Side-chain changes in a nanobody directed at a RidA family protein

The target is a RidA family protein from a Verrucomicrobiota bacterium: MYTNRSSAEEIWGQQARQALRNVQTAIEAAGGTLADIVALRIYMVNYKPEQADAVVSALREFFPEDGRPASTWIGVSTLAVSNFLIEIEATAVLE

The starting nanobody, numbered sequentially rather than by an antibody scheme, was: DVQLVESGGGLVQAGGSLRLSCAASGFTFSDYRMYWGRQAPGKGREWVSGISRGSSRTAYASSVKGRFTISRDNAKNTLYLQMNNLKPEDTALYYCVKGSSGPRITISSSGANFYWGQGTQVTVSS

All structures and outcomes here were computed, with each effect judged by comparing predicted interfaces rather than by measurement.

Step 1. R33P changed a CDR1 arginine that lay against target A30, and P103S changed a CDR3 proline whose backbone hydrogen-bonded to target L94. The model suggested that the pair enhanced recognition of the target, and this design became the parent. Both contacts persisted. Binder S52 gained a backbone hydrogen bond to target A29, while binder W47 and A59 gave up some helix packing. The loops may have settled more favorably, but neither change could be credited alone.

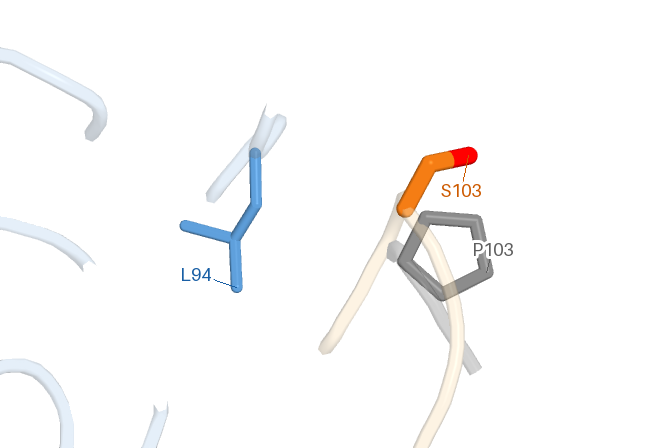
P103S beside target L94, with the old side chain gray, the new one orange and target residues blue. In every panel, a dashed line is a polar contact in that particular model; the text counts only contacts that most of the models share.

Step 2. G50L replaced a CDR2 glycine that only grazed target A29. Following this change, the complex showed greatly impaired predicted binding, and the parent was kept. Leucine reached target T25, but the bond from binder S52 to target A29 disappeared. The added bulk probably pushed CDR2 out of its close fit with the helix.

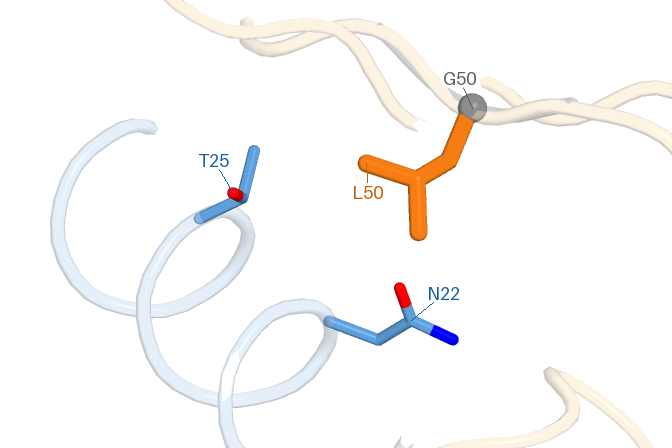
G50L near target N22 and T25, with the old binder superimposed on the new pose.

Step 3. Y35I removed a CDR1 tyrosine that touched target A26 and A29 and hydrogen-bonded to the A26 backbone. T106V altered a CDR3 threonine resting on target E89. Together they strengthened predicted binding and gave the new parent. I35 touched only target A26, V106 stayed on target E89, and binder P33 and R45 gained contacts. Compact nonpolar packing may have suited the alanine-rich helix, and valine favors extended backbones, though the contributions were not separated.

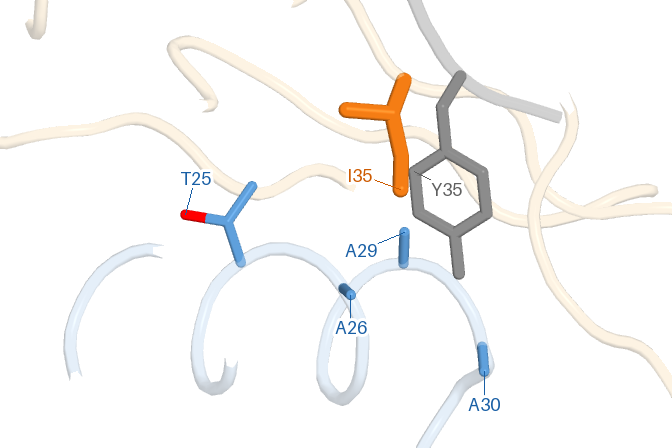
Y35I beside target T25, A26, A29 and A30.

Step 4. S108R replaced a CDR3 serine that hydrogen-bonded to target E87. The arginine form was predicted to grip the target more tightly and became the parent. R108 gave up that bond and lay against target E89, while binder R57 gained a hydrogen bond to the backbone of target G32. A positive charge plausibly complemented the two glutamates on this strand, although no salt bridge was identified.

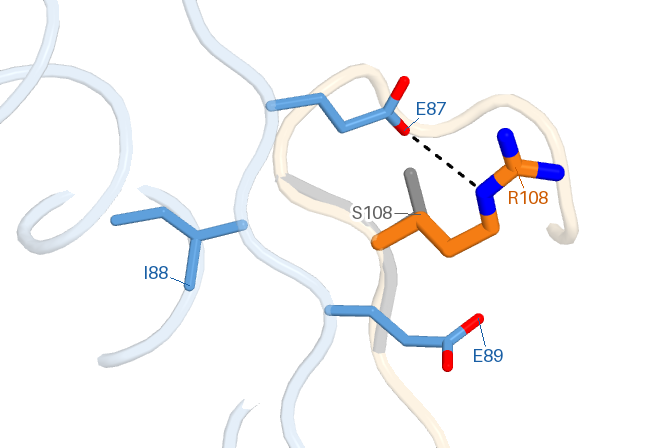
S108R beside target E87, I88 and E89.

Step 5. P33I exchanged the CDR1 proline covering target A29 and A30. Compared with the parent, it was predicted to roughly preserve affinity, and it was not adopted. Isoleucine covered the same alanines, suggesting that the proline ring was not essential. Binder R57, R104 and F114 each lost a contact at little apparent cost.

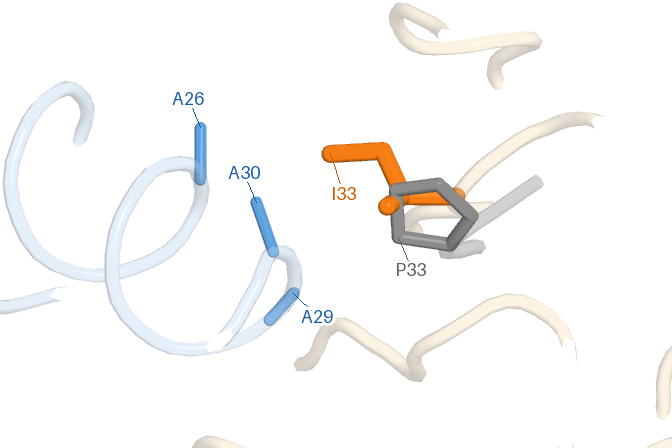
P33I near target A26, A29 and A30.

Step 6. G50F and I51T changed neighboring CDR2 residues, the glycine skimming target T25 and A29 and the isoleucine skimming A29. With both changes, the modelled complex formed far less readily, and the parent stood. No reliable pose emerged, so contacts could not be assigned. Crowding by phenylalanine would fit step 2, but I51T may also have contributed.

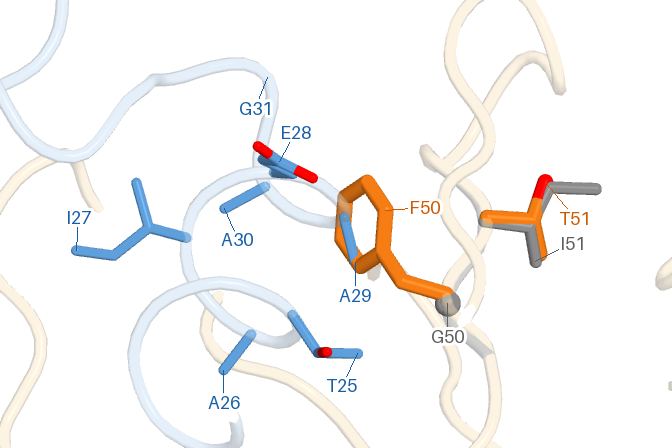
G50F and I51T near target T25 through G31, with the variant superimposed on the earlier design's pose.

Step 7. I35L altered the CDR1 residue resting on target A26, and I105V shortened a CDR3 residue whose backbone paired with target A92. The model suggested that the pair severely hindered recognition, so both were discarded. L35 spread onto target T25 and A29, and V105 kept its pairing and touched target L94. However, binder E46, W47 and F114 lost helix contacts, including the W47 backbone bond to target T25. Either change might have shifted the binder along the helix.

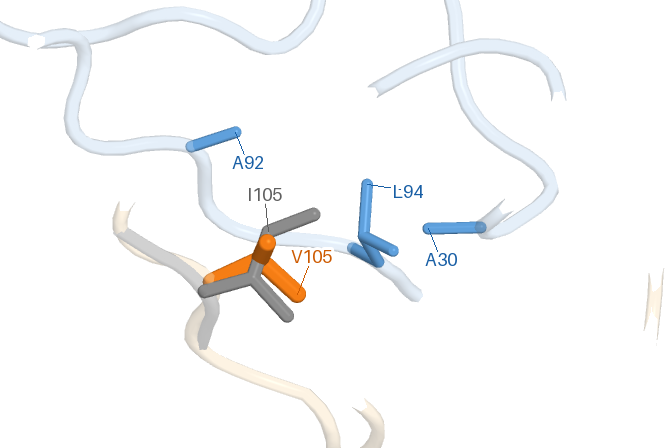
I105V near target A30, A92 and L94.

Step 8. Within CDR3, S100N changed a serine that scarcely reached target A30. I107L changed an isoleucine that nestled against target V23, A26 and I27 and paired its backbone with target A90. Following these changes, predicted binding was greatly impaired, and the parent remained. N100 stayed peripheral, while L107 kept the pairing but lost target V23. Leucine's different branching possibly fitted this hydrophobic patch less well.

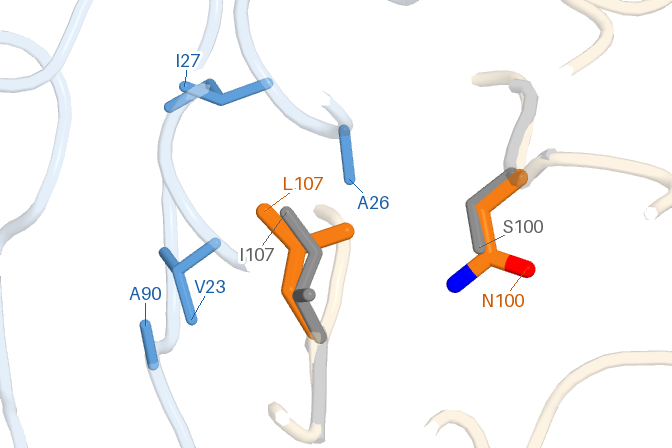
I107L and S100N, with target V23, A26, I27 and A90.

Step 9. S103G removed the side chain of the binder residue backbone-bonded to target L94, and I107T placed threonine on the patch formed by target V23, A26 and I27. Their joint effect was to weaken predicted binding sharply, and neither was kept. Both residues retained their backbone bonds, but T107 no longer reached target I27. A smaller, polar side chain probably filled the patch poorly, and glycine may have loosened the loop.

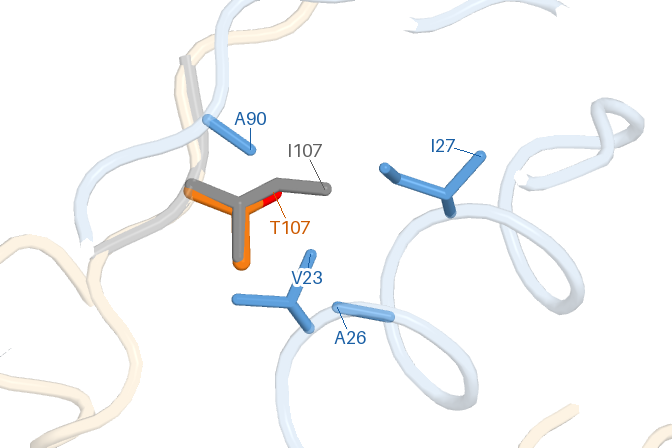
I107T beside target V23, A26, I27 and A90.

Step 10. G50H replaced the CDR2 glycine close to target T25 and A29, and R57Q replaced the arginine bonded to the backbone of target G32. This form was predicted to grip far less tightly and was set aside. H50 touched target E28 and A29, but Q57 had no stable contact, and binder W47 and S52 lost their backbone bonds to target T25 and A29. Crowding at position 50 was again a likely contributor.

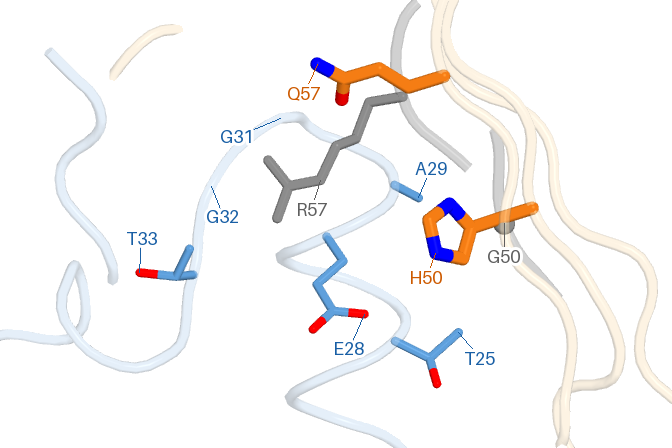
G50H and R57Q near target T25, E28, A29, G31 and G32.

Step 11. S52R enlarged the CDR2 serine whose backbone bonded to target A29. Compared with the parent, it was predicted to reduce affinity greatly and was rejected. Arginine instead touched target G31 and hydrogen-bonded to its backbone, while binder R57 lost its bond to target G32. The long side chain seemingly prevented a close approach to the end of the helix.

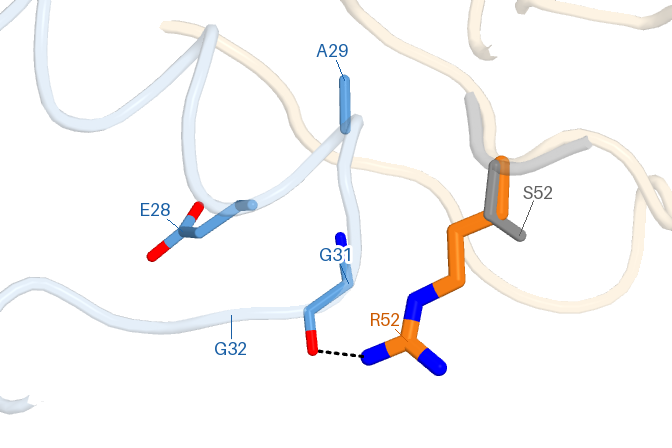
S52R near target E28, A29, G31 and G32.

Step 12. I107T alone replaced the binder isoleucine lying against target V23, A26 and I27. Upon this change, the modelled complex formed far less readily, and the parent was retained. The model found no dependable pose. This change could thus account for step 9 without S103G, presumably because the patch needed a larger, fully nonpolar partner.

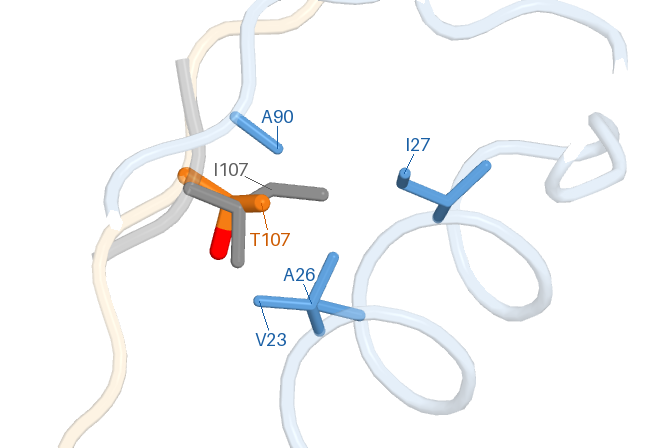
I107T with target V23, A26, I27 and A90.

Step 13. P33Y replaced the binder proline on target A29 and A30, and S103E replaced the serine backbone-bonded to target L94. The model suggested that recognition was essentially unaffected, and the parent was kept. Y33 extended to target A26, which binder F114 no longer touched, and E103 kept the backbone bond. Both positions appeared tolerant, position 103 perhaps because its contact did not use the side chain.

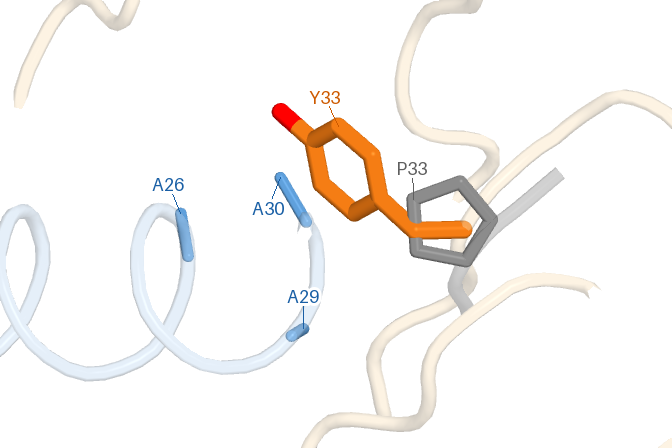
P33Y beside target A26, A29 and A30.

Step 14. G50A added a methyl group to the CDR2 glycine near target T25 and A29, while I51T changed the isoleucine that brushed A29. Following these changes, predicted binding was severely impaired, and both were dropped. The new residues still made only glancing contact, yet binder W47 and S52 lost their backbone bonds to target T25 and A29. Even alanine may have been too large, although I51T could have been responsible.

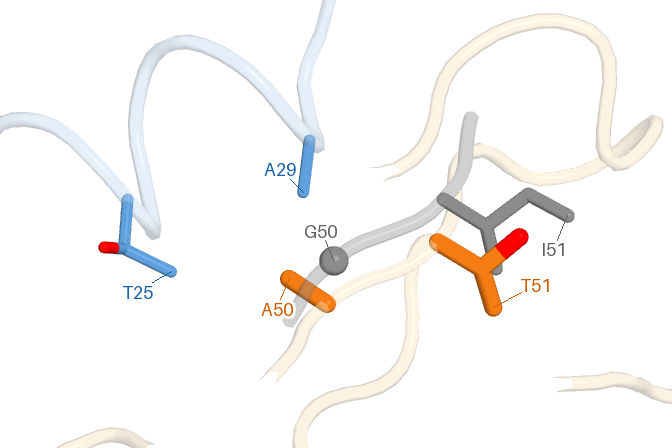
G50A and I51T near target T25 and A29.

Step 15. In CDR3, I105L changed the residue paired with target A92, and S110N changed a serine hydrogen-bonded to target E87. Their effect was to weaken predicted binding, so the parent stood. Both bonds survived, with added packing on target L94 and E87, but binder S52 lost target A29 and binder R104 lost target T91. As in step 7, the new L94 contact may have accompanied a poorer fit elsewhere.

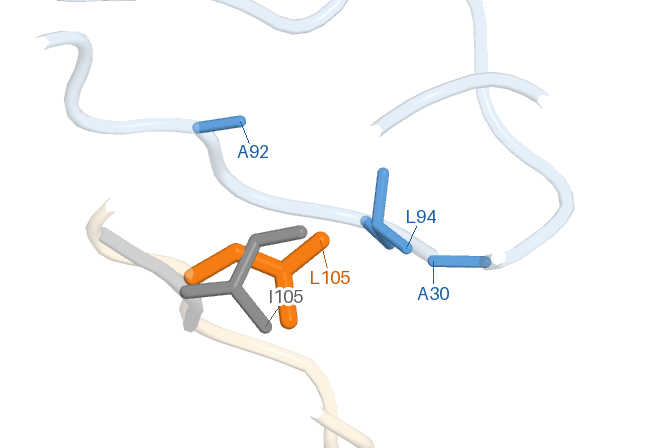
I105L near target A30, A92 and L94.

Step 16. R57Y replaced the CDR2 arginine bonded to target G32, and G102L replaced a CDR3 glycine at the fringe of target L94. This form was predicted to grip less tightly and was not retained. Y57 rested on target G31 without the hydrogen bond, and L102 found no lasting partner. That bond had been dispensable in step 5, so lost charge or reduced loop flexibility may have mattered more.

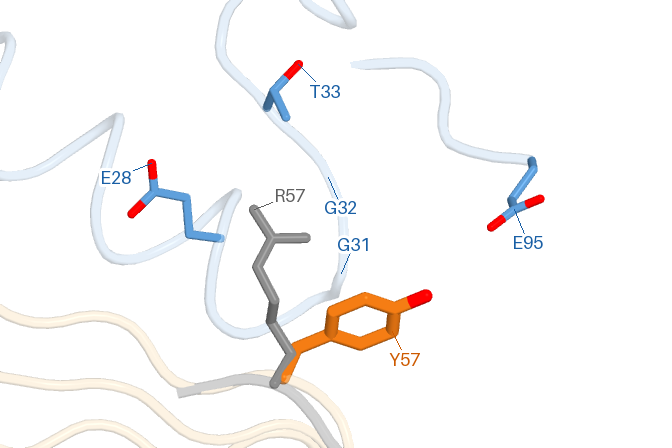
R57Y near target E28, G31, G32 and T33.

Step 17. I107L alone replaced the binder isoleucine on target V23, A26 and I27. Compared with the parent, it was predicted to reduce affinity greatly and was discarded. Leucine kept all those contacts and the backbone bond to target A90. Binder F114 lost target A26, as it had harmlessly in steps 5 and 13. The contacts therefore did not explain the result; isoleucine's shape or its preference for a strand conformation might.

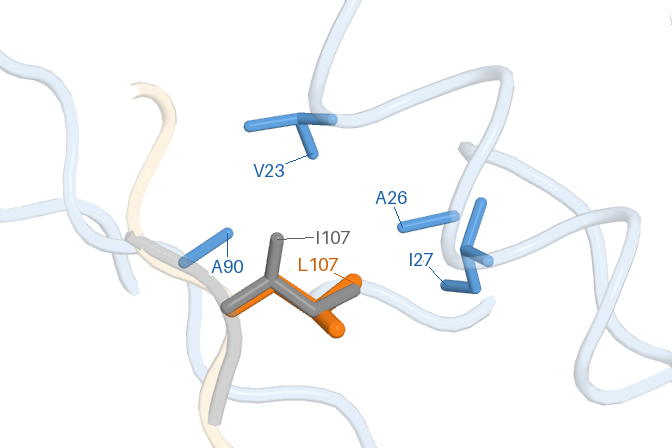
I107L beside target V23, A26, I27 and A90.

Step 18. S100F enlarged the CDR3 serine at the edge of target A30. Upon this change, the modelled complex formed less readily, and the parent was kept. Phenylalanine still hardly met the target, while binder W47 lost its bond to target T25 and binder F114 left target A26. The effect was probably indirect, through the shape of the loop.

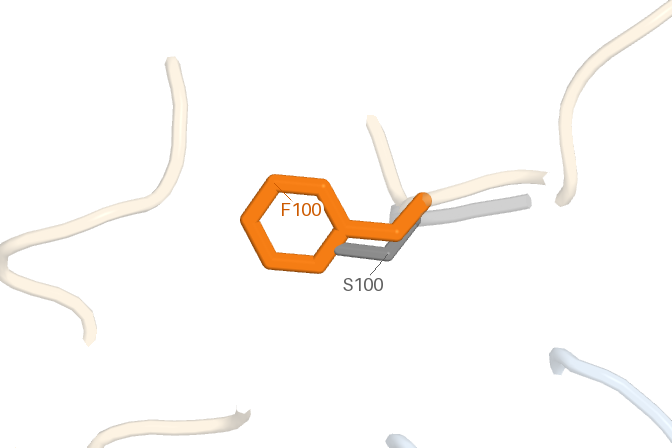
S100F, with no target residue close enough to be drawn.

The best design was that of step 4, carrying R33P, Y35I, P103S, T106V and S108R. Its interface was confidently modelled, and its predicted binding was far better than that of the starting nanobody: DVQLVESGGGLVQAGGSLRLSCAASGFTFSDYPMIWGRQAPGKGREWVSGISRGSSRTAYASSVKGRFTISRDNAKNTLYLQMNNLKPEDTALYYCVKGSSGSRIVIRSSGANFYWGQGTQVTVSS

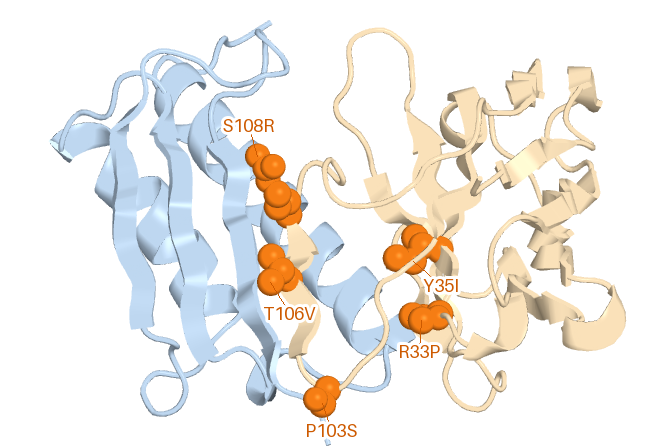
The final complex, with the target pale blue, the binder pale orange and side chains that differ from the start as orange spheres.

The predictions favored a binder that held two parts of the target. Along the target's strand and adjoining loop, binder residues 103, 105, 107 and 109 paired their backbones with target L94, A92, A90 and I88. Binder position 107 needed isoleucine against target V23, A26 and I27, and position 108 favored arginine near target E87 and E89. Along the target's helix, binder R45, W47 and S52 made backbone bonds to target N22, T25 and A29, a close fit best served by glycine at 50 and serine at 52.

Binder I35, I105, V106 and R57 belonged to the favored combination, though none was tested alone, while positions 33 and 103 accepted varied side chains. The predictions disfavored added bulk at binder positions 50, 52 and 100, and either leucine or threonine at 107. New contacts generally failed to pay when they came at the expense of the backbone bonds along the helix.